Redesigning a minibinder for ribose 5-phosphate isomerase B

The target is bacterial ribose 5-phosphate isomerase B: MIGIASDHAGVDLKSFLIADLSRTGQPIRDFGPSGTESVDYPDFAQSLCRELQSGQVSRGILICGSGIGMSIAANRFRGVRAALVWNRETAALSRQHNNSNILVLPARFLDKPTALDIVNIWLSTDFEGGRHTRRVEKIELPG

The starting design is a 69-residue minibinder: SSQEEEELEINAENLIRNMEYEIRKMIEVIENGFDEEKFMYYLEIFLKLLIAYIEVRRRIEEVRRRRRQ

The predicted pose of the binder on its target:
């Protein structure tokens, strides 16, 4: 189960990704917005990140205009490794080297085919482990 | 399996909610001085969602048939 959420700037990209990912059989939980909800981007990030922490979703996708706000908000959560990604190379590296569990997309700077390509690579790329494991473990602060 | 059917139903619900949003956007375009280009933009997204919904409903029926056998 993969979570997905956006702010209002990312809703159209979120809709496009949901359509394509649903056709491939990827189980998706949409945390919004999808209606008349009047909430701010930190609220959507919190909802998805808490479900990631609880294990209800295994990874997630956050979308906003620049991606910066979503990245900042998500990385406040313990155990969350949110990666702001702009191309397929950084999508792959964020998995391979950093074990990213939240993908952040800057809707203002990505066309829809590029965003889908990034998502597909990010979903299909494994963490390499090895020397990267110890470095990733240091991200979490004591206490 | 019942988990497979449940996950497909969640995907179907997501698609319905997102289709409703895109319809709302299309209505807003009509009401605020019809801009054909903006209308077609939202219509295209809606049609992708609808095609996906039809496919997911077909998969749900397929899973249900297997469980009845």
């Amino acid at each position: 189960m993969i979570g997905i959420a956006s702010d209002h700037a990312g809703v159209d990209l979120k809709s496009f990704l949901i359509a394509d990912l649903s056709r491939t059989g990827q189980p998706i939980r949409d945390f919004g917005p999808s209606g008349t909800e009047s909430v701010d981007y930190p609220d959507f990030a919190q909802s998805l990140c808490r479900e990631l922490q609880s294990g209800q979703v295994s990874r997630g996708i956050l979308i906003c205009g620049s991606g910066i706000g979503m990245s900042i908000a998500a990385n406040r959560f313990r155990g969350v490794r949110a990666a702001l990604v702009w191309n397929r190379e950084t999508a792959a590296l964020s998995r391979q080297h950093n074990n990213s569990n939240i993908l952040v997309l800057p809707a203002r700077f990505l066309d829809k085919p590029t965003a889908l390509d990034i998502v597909n690579i990010w979903l299909s790329t494994d963490f390499e482990g090895g020397r990267h494991t110890r470095r990733v473990e240091k991200i979490e602060l004591p206490g | 399996s019942s988990q497979e059917e449940e996950e497909l139903e969640i995907n179907a619900e997501n698609l319905i909610r997102n289709m409703e949003y895109e319809i709302r956007k299309m209505i807003e375009v009509i009401e605020n001085g019809f801009d054909e280009e903006k209308f077609m933009y939202y219509l295209e997204i809606f049609l992708k969602l609808l095609i996906a919904y039809i496919e997911v409903r077909r998969r749900i029926e397929e899973v249900r048939r297997r469980r009845r056998q």

The site centres on the target helix running from V11 to T24, together with a strand carrying I28 and D30, the loops at either end of that strand, and nearby K112. The binder lays two helices against this surface. All the structures and binding outcomes here come from a prediction model, not from measurement. Each round changes the baseline, meaning the best design so far.

1. Binder R17, on the first helix, only grazes target S34. Is R17N likely to hurt the interaction? No, predicted binding stays about the same, and the baseline stands. Asparagine brushes S34 just as lightly, so there is probably little to lose here.

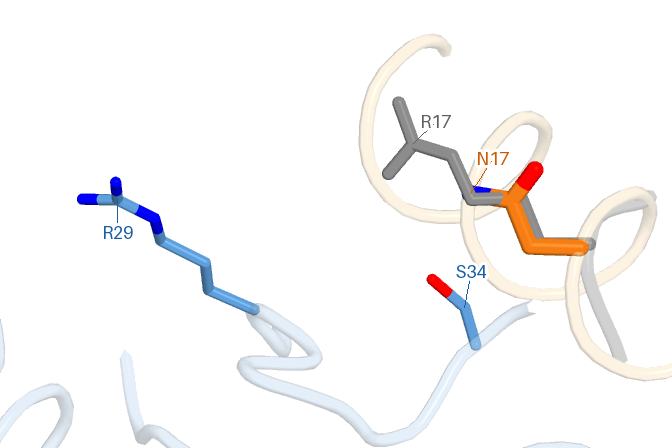
R17N near target R29 and S34, with the old side chain gray, the new one orange and target residues blue. Here and below, any dashes link polar atoms that lie close in one sampled model; a bond that most other predictions lack is treated as absent in the text.

2. Binder N11, on the first helix, hydrogen-bonds to the backbone of target Q26 and I28, while L49, on the second, rests against target S15 and A19. Does N11D+L49A impair binding? Yes, the prediction is far worse, and the pair is dropped. The model cannot place this variant with confidence. Aspartate lacks asparagine's hydrogen-bond donor and alanine fills less space than leucine, so either could be responsible.

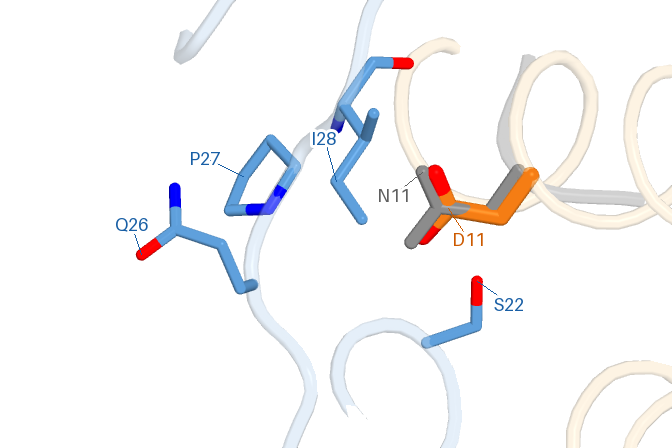
N11D, overlaid on the earlier design's pose, with target S22, Q26, P27 and I28.

3. Binder I23 sits on the first helix without any lasting contact with the target. How does binding shift, if at all, with I23T? It is predicted to shift upward, and I23T joins the baseline. Threonine makes no lasting contact either, so the contacts do not explain the gain; it may act through the binder's own structure.

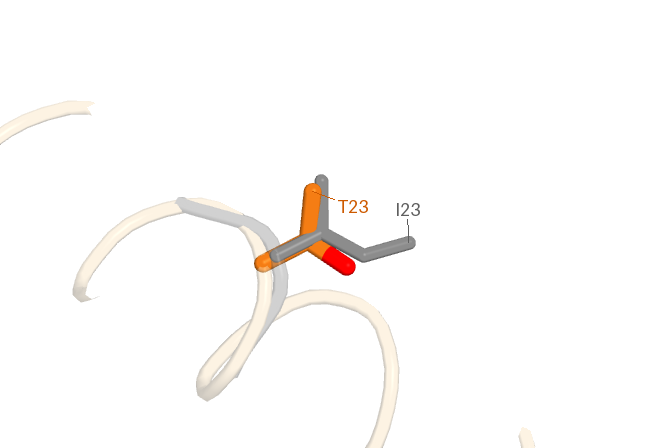
I23T, with no target residue near enough to draw.

4. Binder N18, midway along the first helix, hydrogen-bonds to target K14, S15 and D30 and leans on S15. Weaker or stronger: the binder with N18H? Stronger, in the model, and N18H is carried forward. Histidine keeps the bonds to S15 and D30 and lies against K14, S15 and I18 of the target. Its ring probably suits this partly polar patch by covering more surface while still hydrogen-bonding. Nearby, binder R17 gains packing and a hydrogen bond at target S34, while binder N14 leaves target D30.

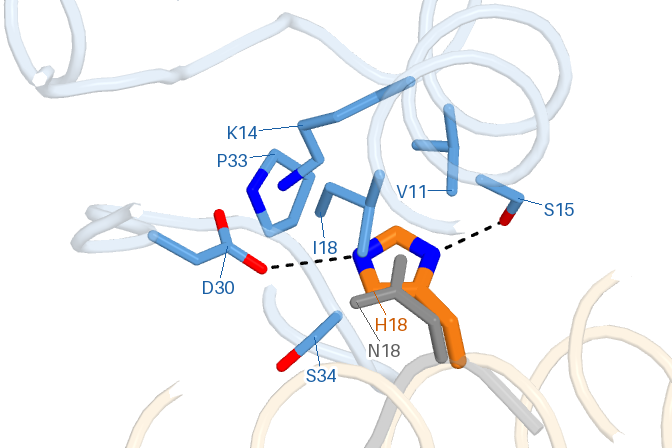
N18H among target K14, S15, I18 and D30.

5. Binder Y41, on the second helix, lies against target D12 and K112 and hydrogen-bonds to K112. Could Y41F hurt the interaction? No, it is expected to stay much the same, and the baseline keeps tyrosine. Phenylalanine lacks the hydroxyl and touches only D12, which suggests that the link to K112 contributes little.

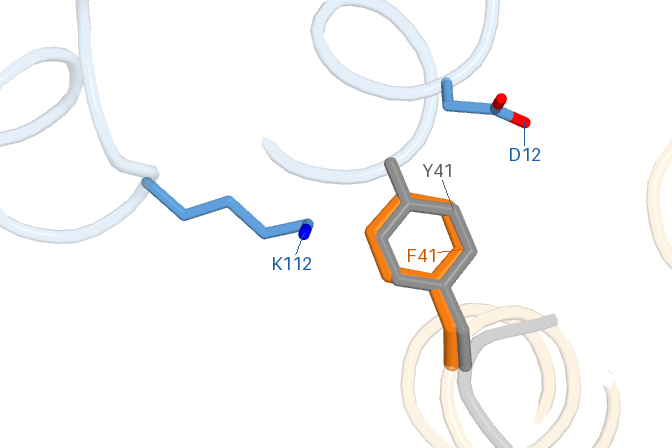
Y41F beside target D12 and K112.

6. Binder L15, on the first helix, nestles against target I18 and S22. Does L15I impair binding? Yes, modelled binding is weaker, so leucine stays. Isoleucine reaches S22 but not I18, and binder R17 loses its bond to target S34. Although the two residues are the same size, isoleucine branches closer to the backbone, which may fit this spot less well.

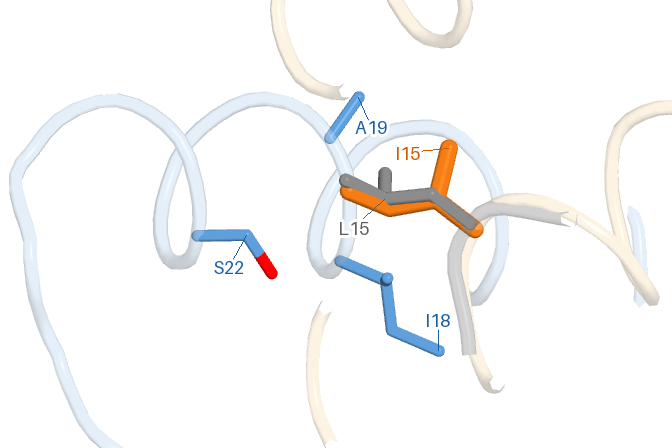
L15I facing target I18, A19 and S22.

7. Binder Y41 still meets target D12 and K112. Which way does binding move, if at all, with Y41R? The prediction hardly moves, and the baseline is unchanged. One might expect arginine to pair with the acidic D12, but it settles on no target residue, and binder R17's bond to target S34 disappears. Tyrosine's contacts again look dispensable.

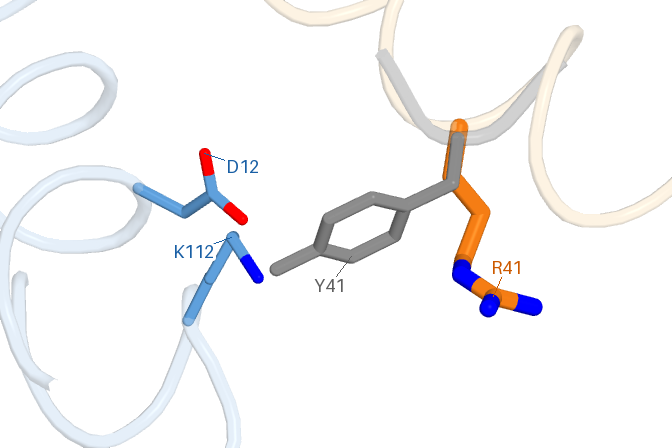
Y41R near target D12 and K112.

8. Binder H18 engages target K14, S15, I18 and D30. One turn along, binder E22 touches and hydrogen-bonds to target S15, but lies close to the like charge of target D12. Weaker or stronger: the binder with H18N+E22T? Neither, by prediction, so the pair is not kept. Asparagine resumes its earlier bonds, threonine has no stable contact, and binder Y21 and Y41 both gain hydrogen bonds to D12. Since histidine helped in round 4, removing the negative charge may be offsetting its loss, though E22T is not tested alone.

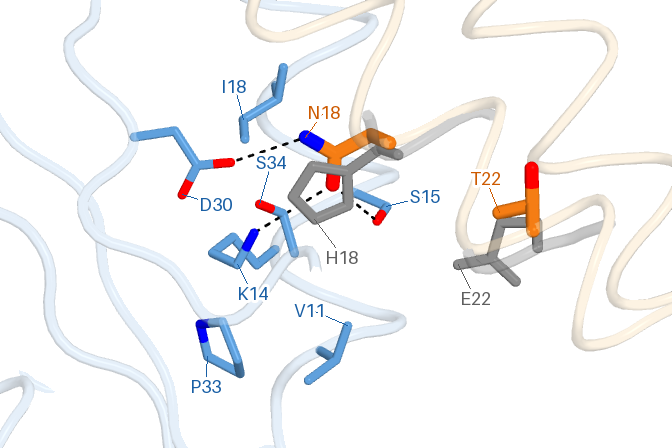
The H18N substitution of H18N+E22T, with target K14, S15, I18 and D30.

9. Binder E7, early in the first helix, rests on target P27. Is E7Q likely to hurt the interaction? Yes, the model expects it to, and glutamate stays. Glutamine still rests on P27. Binder R17 loses its bond to target S34, but that also happens without penalty in round 7, so the contacts leave the decline unexplained.

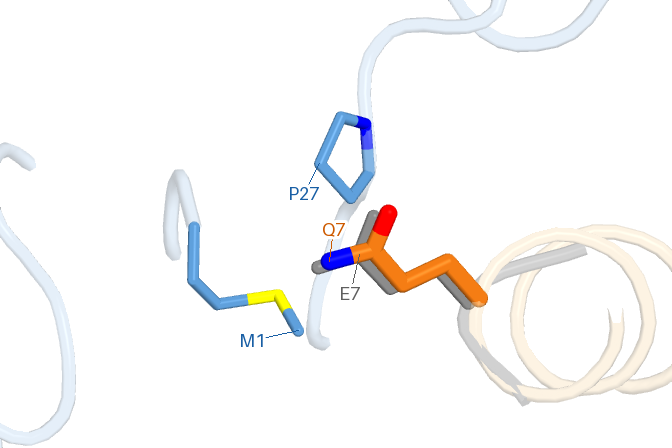
E7Q beside target M1 and P27.

10. Toward opposite ends of the first helix, binder E7 touches target P27 and binder R24 starts out against target T36. Does E7I+R24V impair binding? Yes, predicted binding falls sharply, and both are discarded. The new residues touch the same partners. Elsewhere, binder K48 gains a salt bridge to target D20, and binder N11 bonds to the backbone of target S22 as binder V56 leaves that residue. Two β-branched hydrophobic residues may suit these helical positions poorly, but their effects cannot be separated.

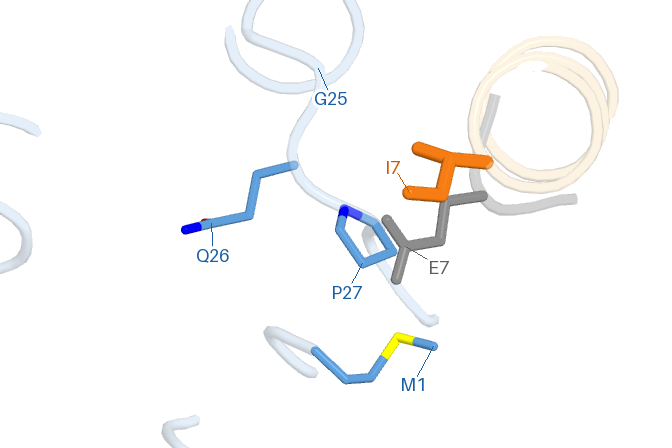
E7I with target M1, G25, Q26 and P27.

11. Binder L15 remains against target I18 and S22. How does binding shift, if at all, with L15D? It is computed to stay about level, and leucine is retained. Aspartate trades the packing for a hydrogen bond to S22, while binder E55 loses its salt bridge to target R23. Aspartate branches at the same point as leucine, so that shape and the new bond may make up for the lost hydrophobic contact.

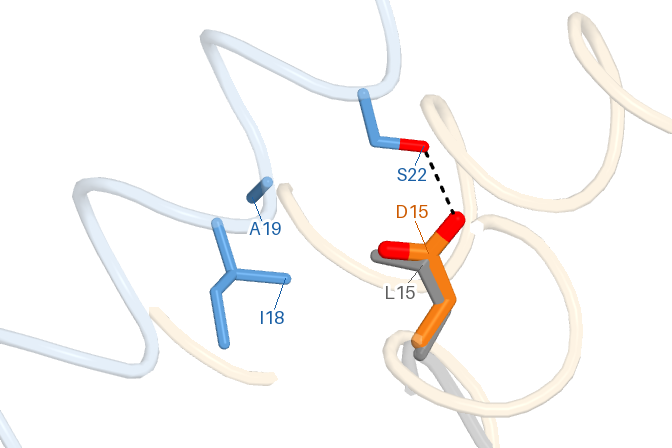
L15D facing target I18, A19 and S22.

12. Consider again binder L15 and its packing against target I18 and S22. Weaker or stronger: the binder with L15A? Weaker, according to the model, and the baseline holds. Alanine is too short to keep in touch with the target. Taken together, the variants suggest that this position needs either leucine's full packing or a hydrogen bond in its place.

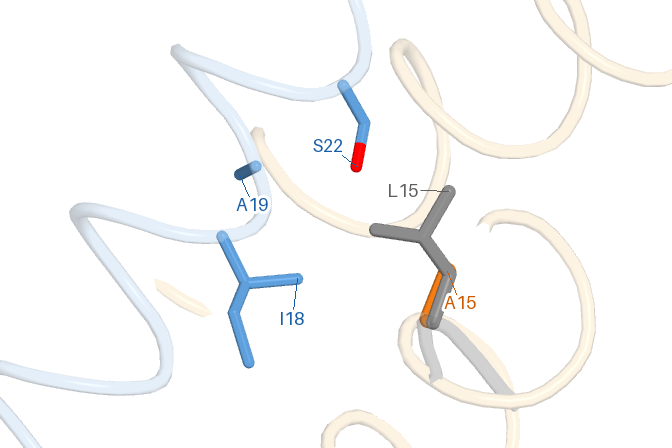
L15A opposite target I18, A19 and S22.

13. Binder Y21, on the first helix, covers target V11, S34 and G35, while binder E62, late in the second, has no regular partner on the target. Might Y21R+E62R hurt the interaction? No, the prediction is roughly unchanged, and neither is adopted. R21 keeps V11 and G35 and forms a salt bridge with target D12; R62 stays clear of the target. Binder E22 lets go of target S15 and binder R17 loses its bond to target S34, so gains and losses may cancel.

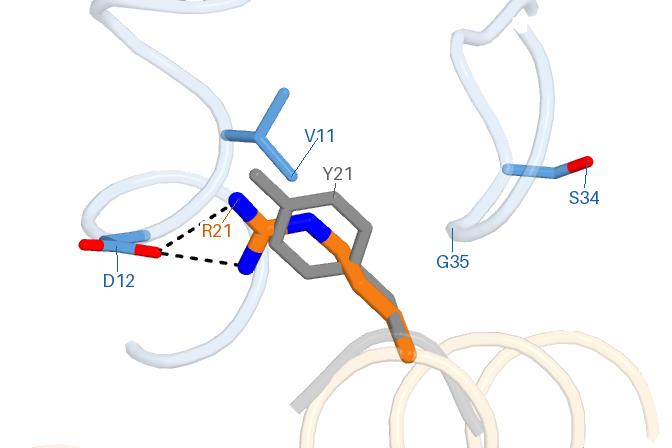
Y21R with target V11, D12, S34 and G35.

14. Binder E22 bonds to target S15 with its charge near target D12, and binder Y41 touches target D12 and K112. Does E22Q+Y41H impair binding? No, predicted binding improves, and both enter the baseline. Q22 hydrogen-bonds to D12 as well as S15, while H41 lies against D12 and bonds to it too. Swapping a repelling charge for neutral donors plausibly suits this aspartate. That fits round 8, although neither substitution can be credited alone.

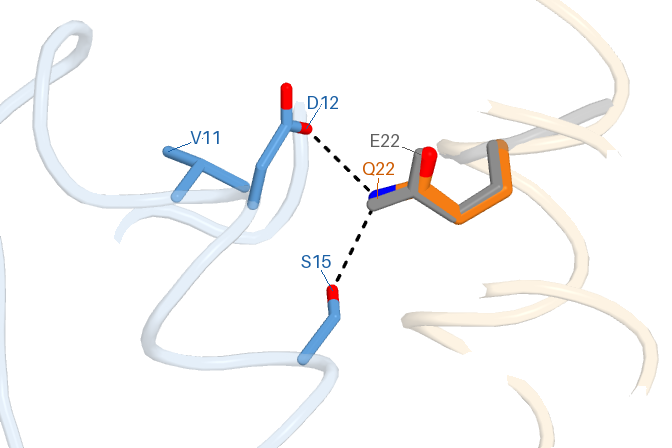
E22Q beside target V11, D12 and S15.

15. Binder Y21 lies over target V11, S34 and G35, and binder A52, on the second helix, sits against target A19 and R23. What shift, if any, comes with Y21H+A52T? A downward one is predicted, and the pair is set aside. Histidine keeps tyrosine's partners, while threonine adds contact with target S22 and a bond to the backbone of A19. As in round 10, binder K48 pairs with target D20 and binder V56 leaves S22. The bulkier threonine may nudge the second helix out of place, but the smaller ring at position 21 could also be the cause.

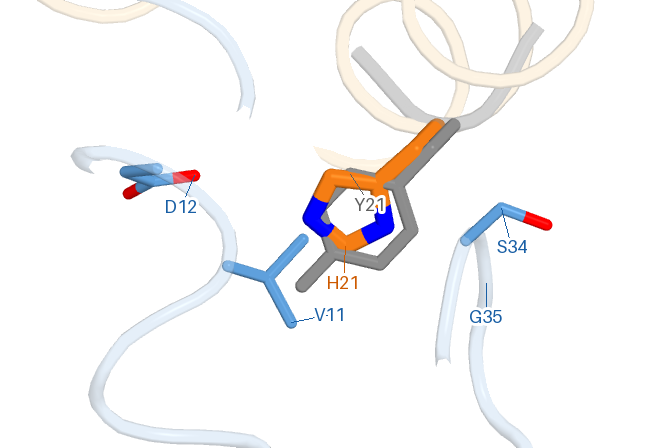
Y21H with target V11, D12, S34 and G35.

16. Binder K48, on the second helix, lies along target F16. Weaker or stronger: the binder with K48R? Neither, in the model, so lysine stays. Arginine also lies along F16, suggesting that either long side chain can cover the ring. Binder R17 slips off target S34 at no apparent cost.

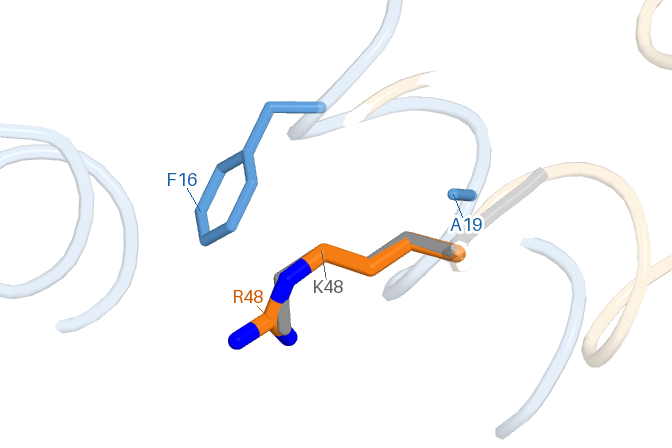
K48R beside target F16 and A19.

The best design carries N18H+E22Q+I23T+Y41H, has a confidently modelled interface, and is predicted to bind far better than the start: SSQEEEELEINAENLIRHMEYQTRKMIEVIENGFDEEKFMHYLEIFLKLLIAYIEVRRRIEEVRRRRRQ

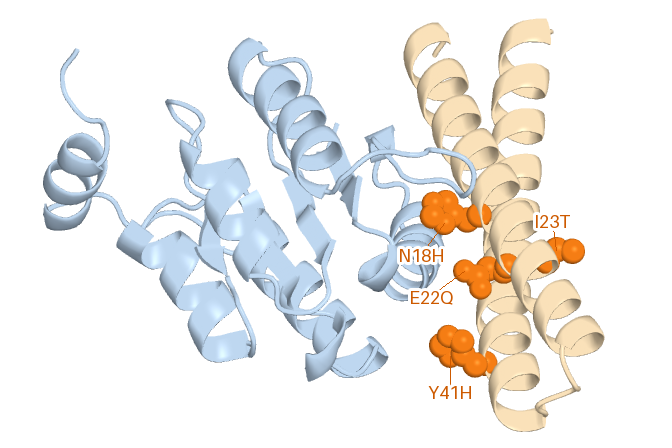
The final complex, with the target pale blue, the binder pale orange and the side chains changed from the start as orange spheres.

What does this target want from a binder? The predictions favor neutral side chains that can hydrogen-bond to its polar patch: histidine at binder position 18 for target S15 and D30, and glutamine at 22 together with histidine at 41 for target D12. They also favor threonine at 23, away from the interface. Binder N11 and N14 hold the target's backbone around I28, while L15, L49, A52 and V56 fit along the target helix and Y21 covers target V11 and the S34 loop. Leucine suits position 15, with aspartate a tolerated alternative, and a long basic side chain at 48 serves for target F16.

The predictions argue against isoleucine or alanine at binder position 15, against glutamine in place of E7, and probably against a negative charge beside target D12. They also disfavor N11D+L49A, E7I+R24V and Y21H+A52T, though only as pairs. An added salt bridge or hydrogen bond does not by itself mean better predicted binding.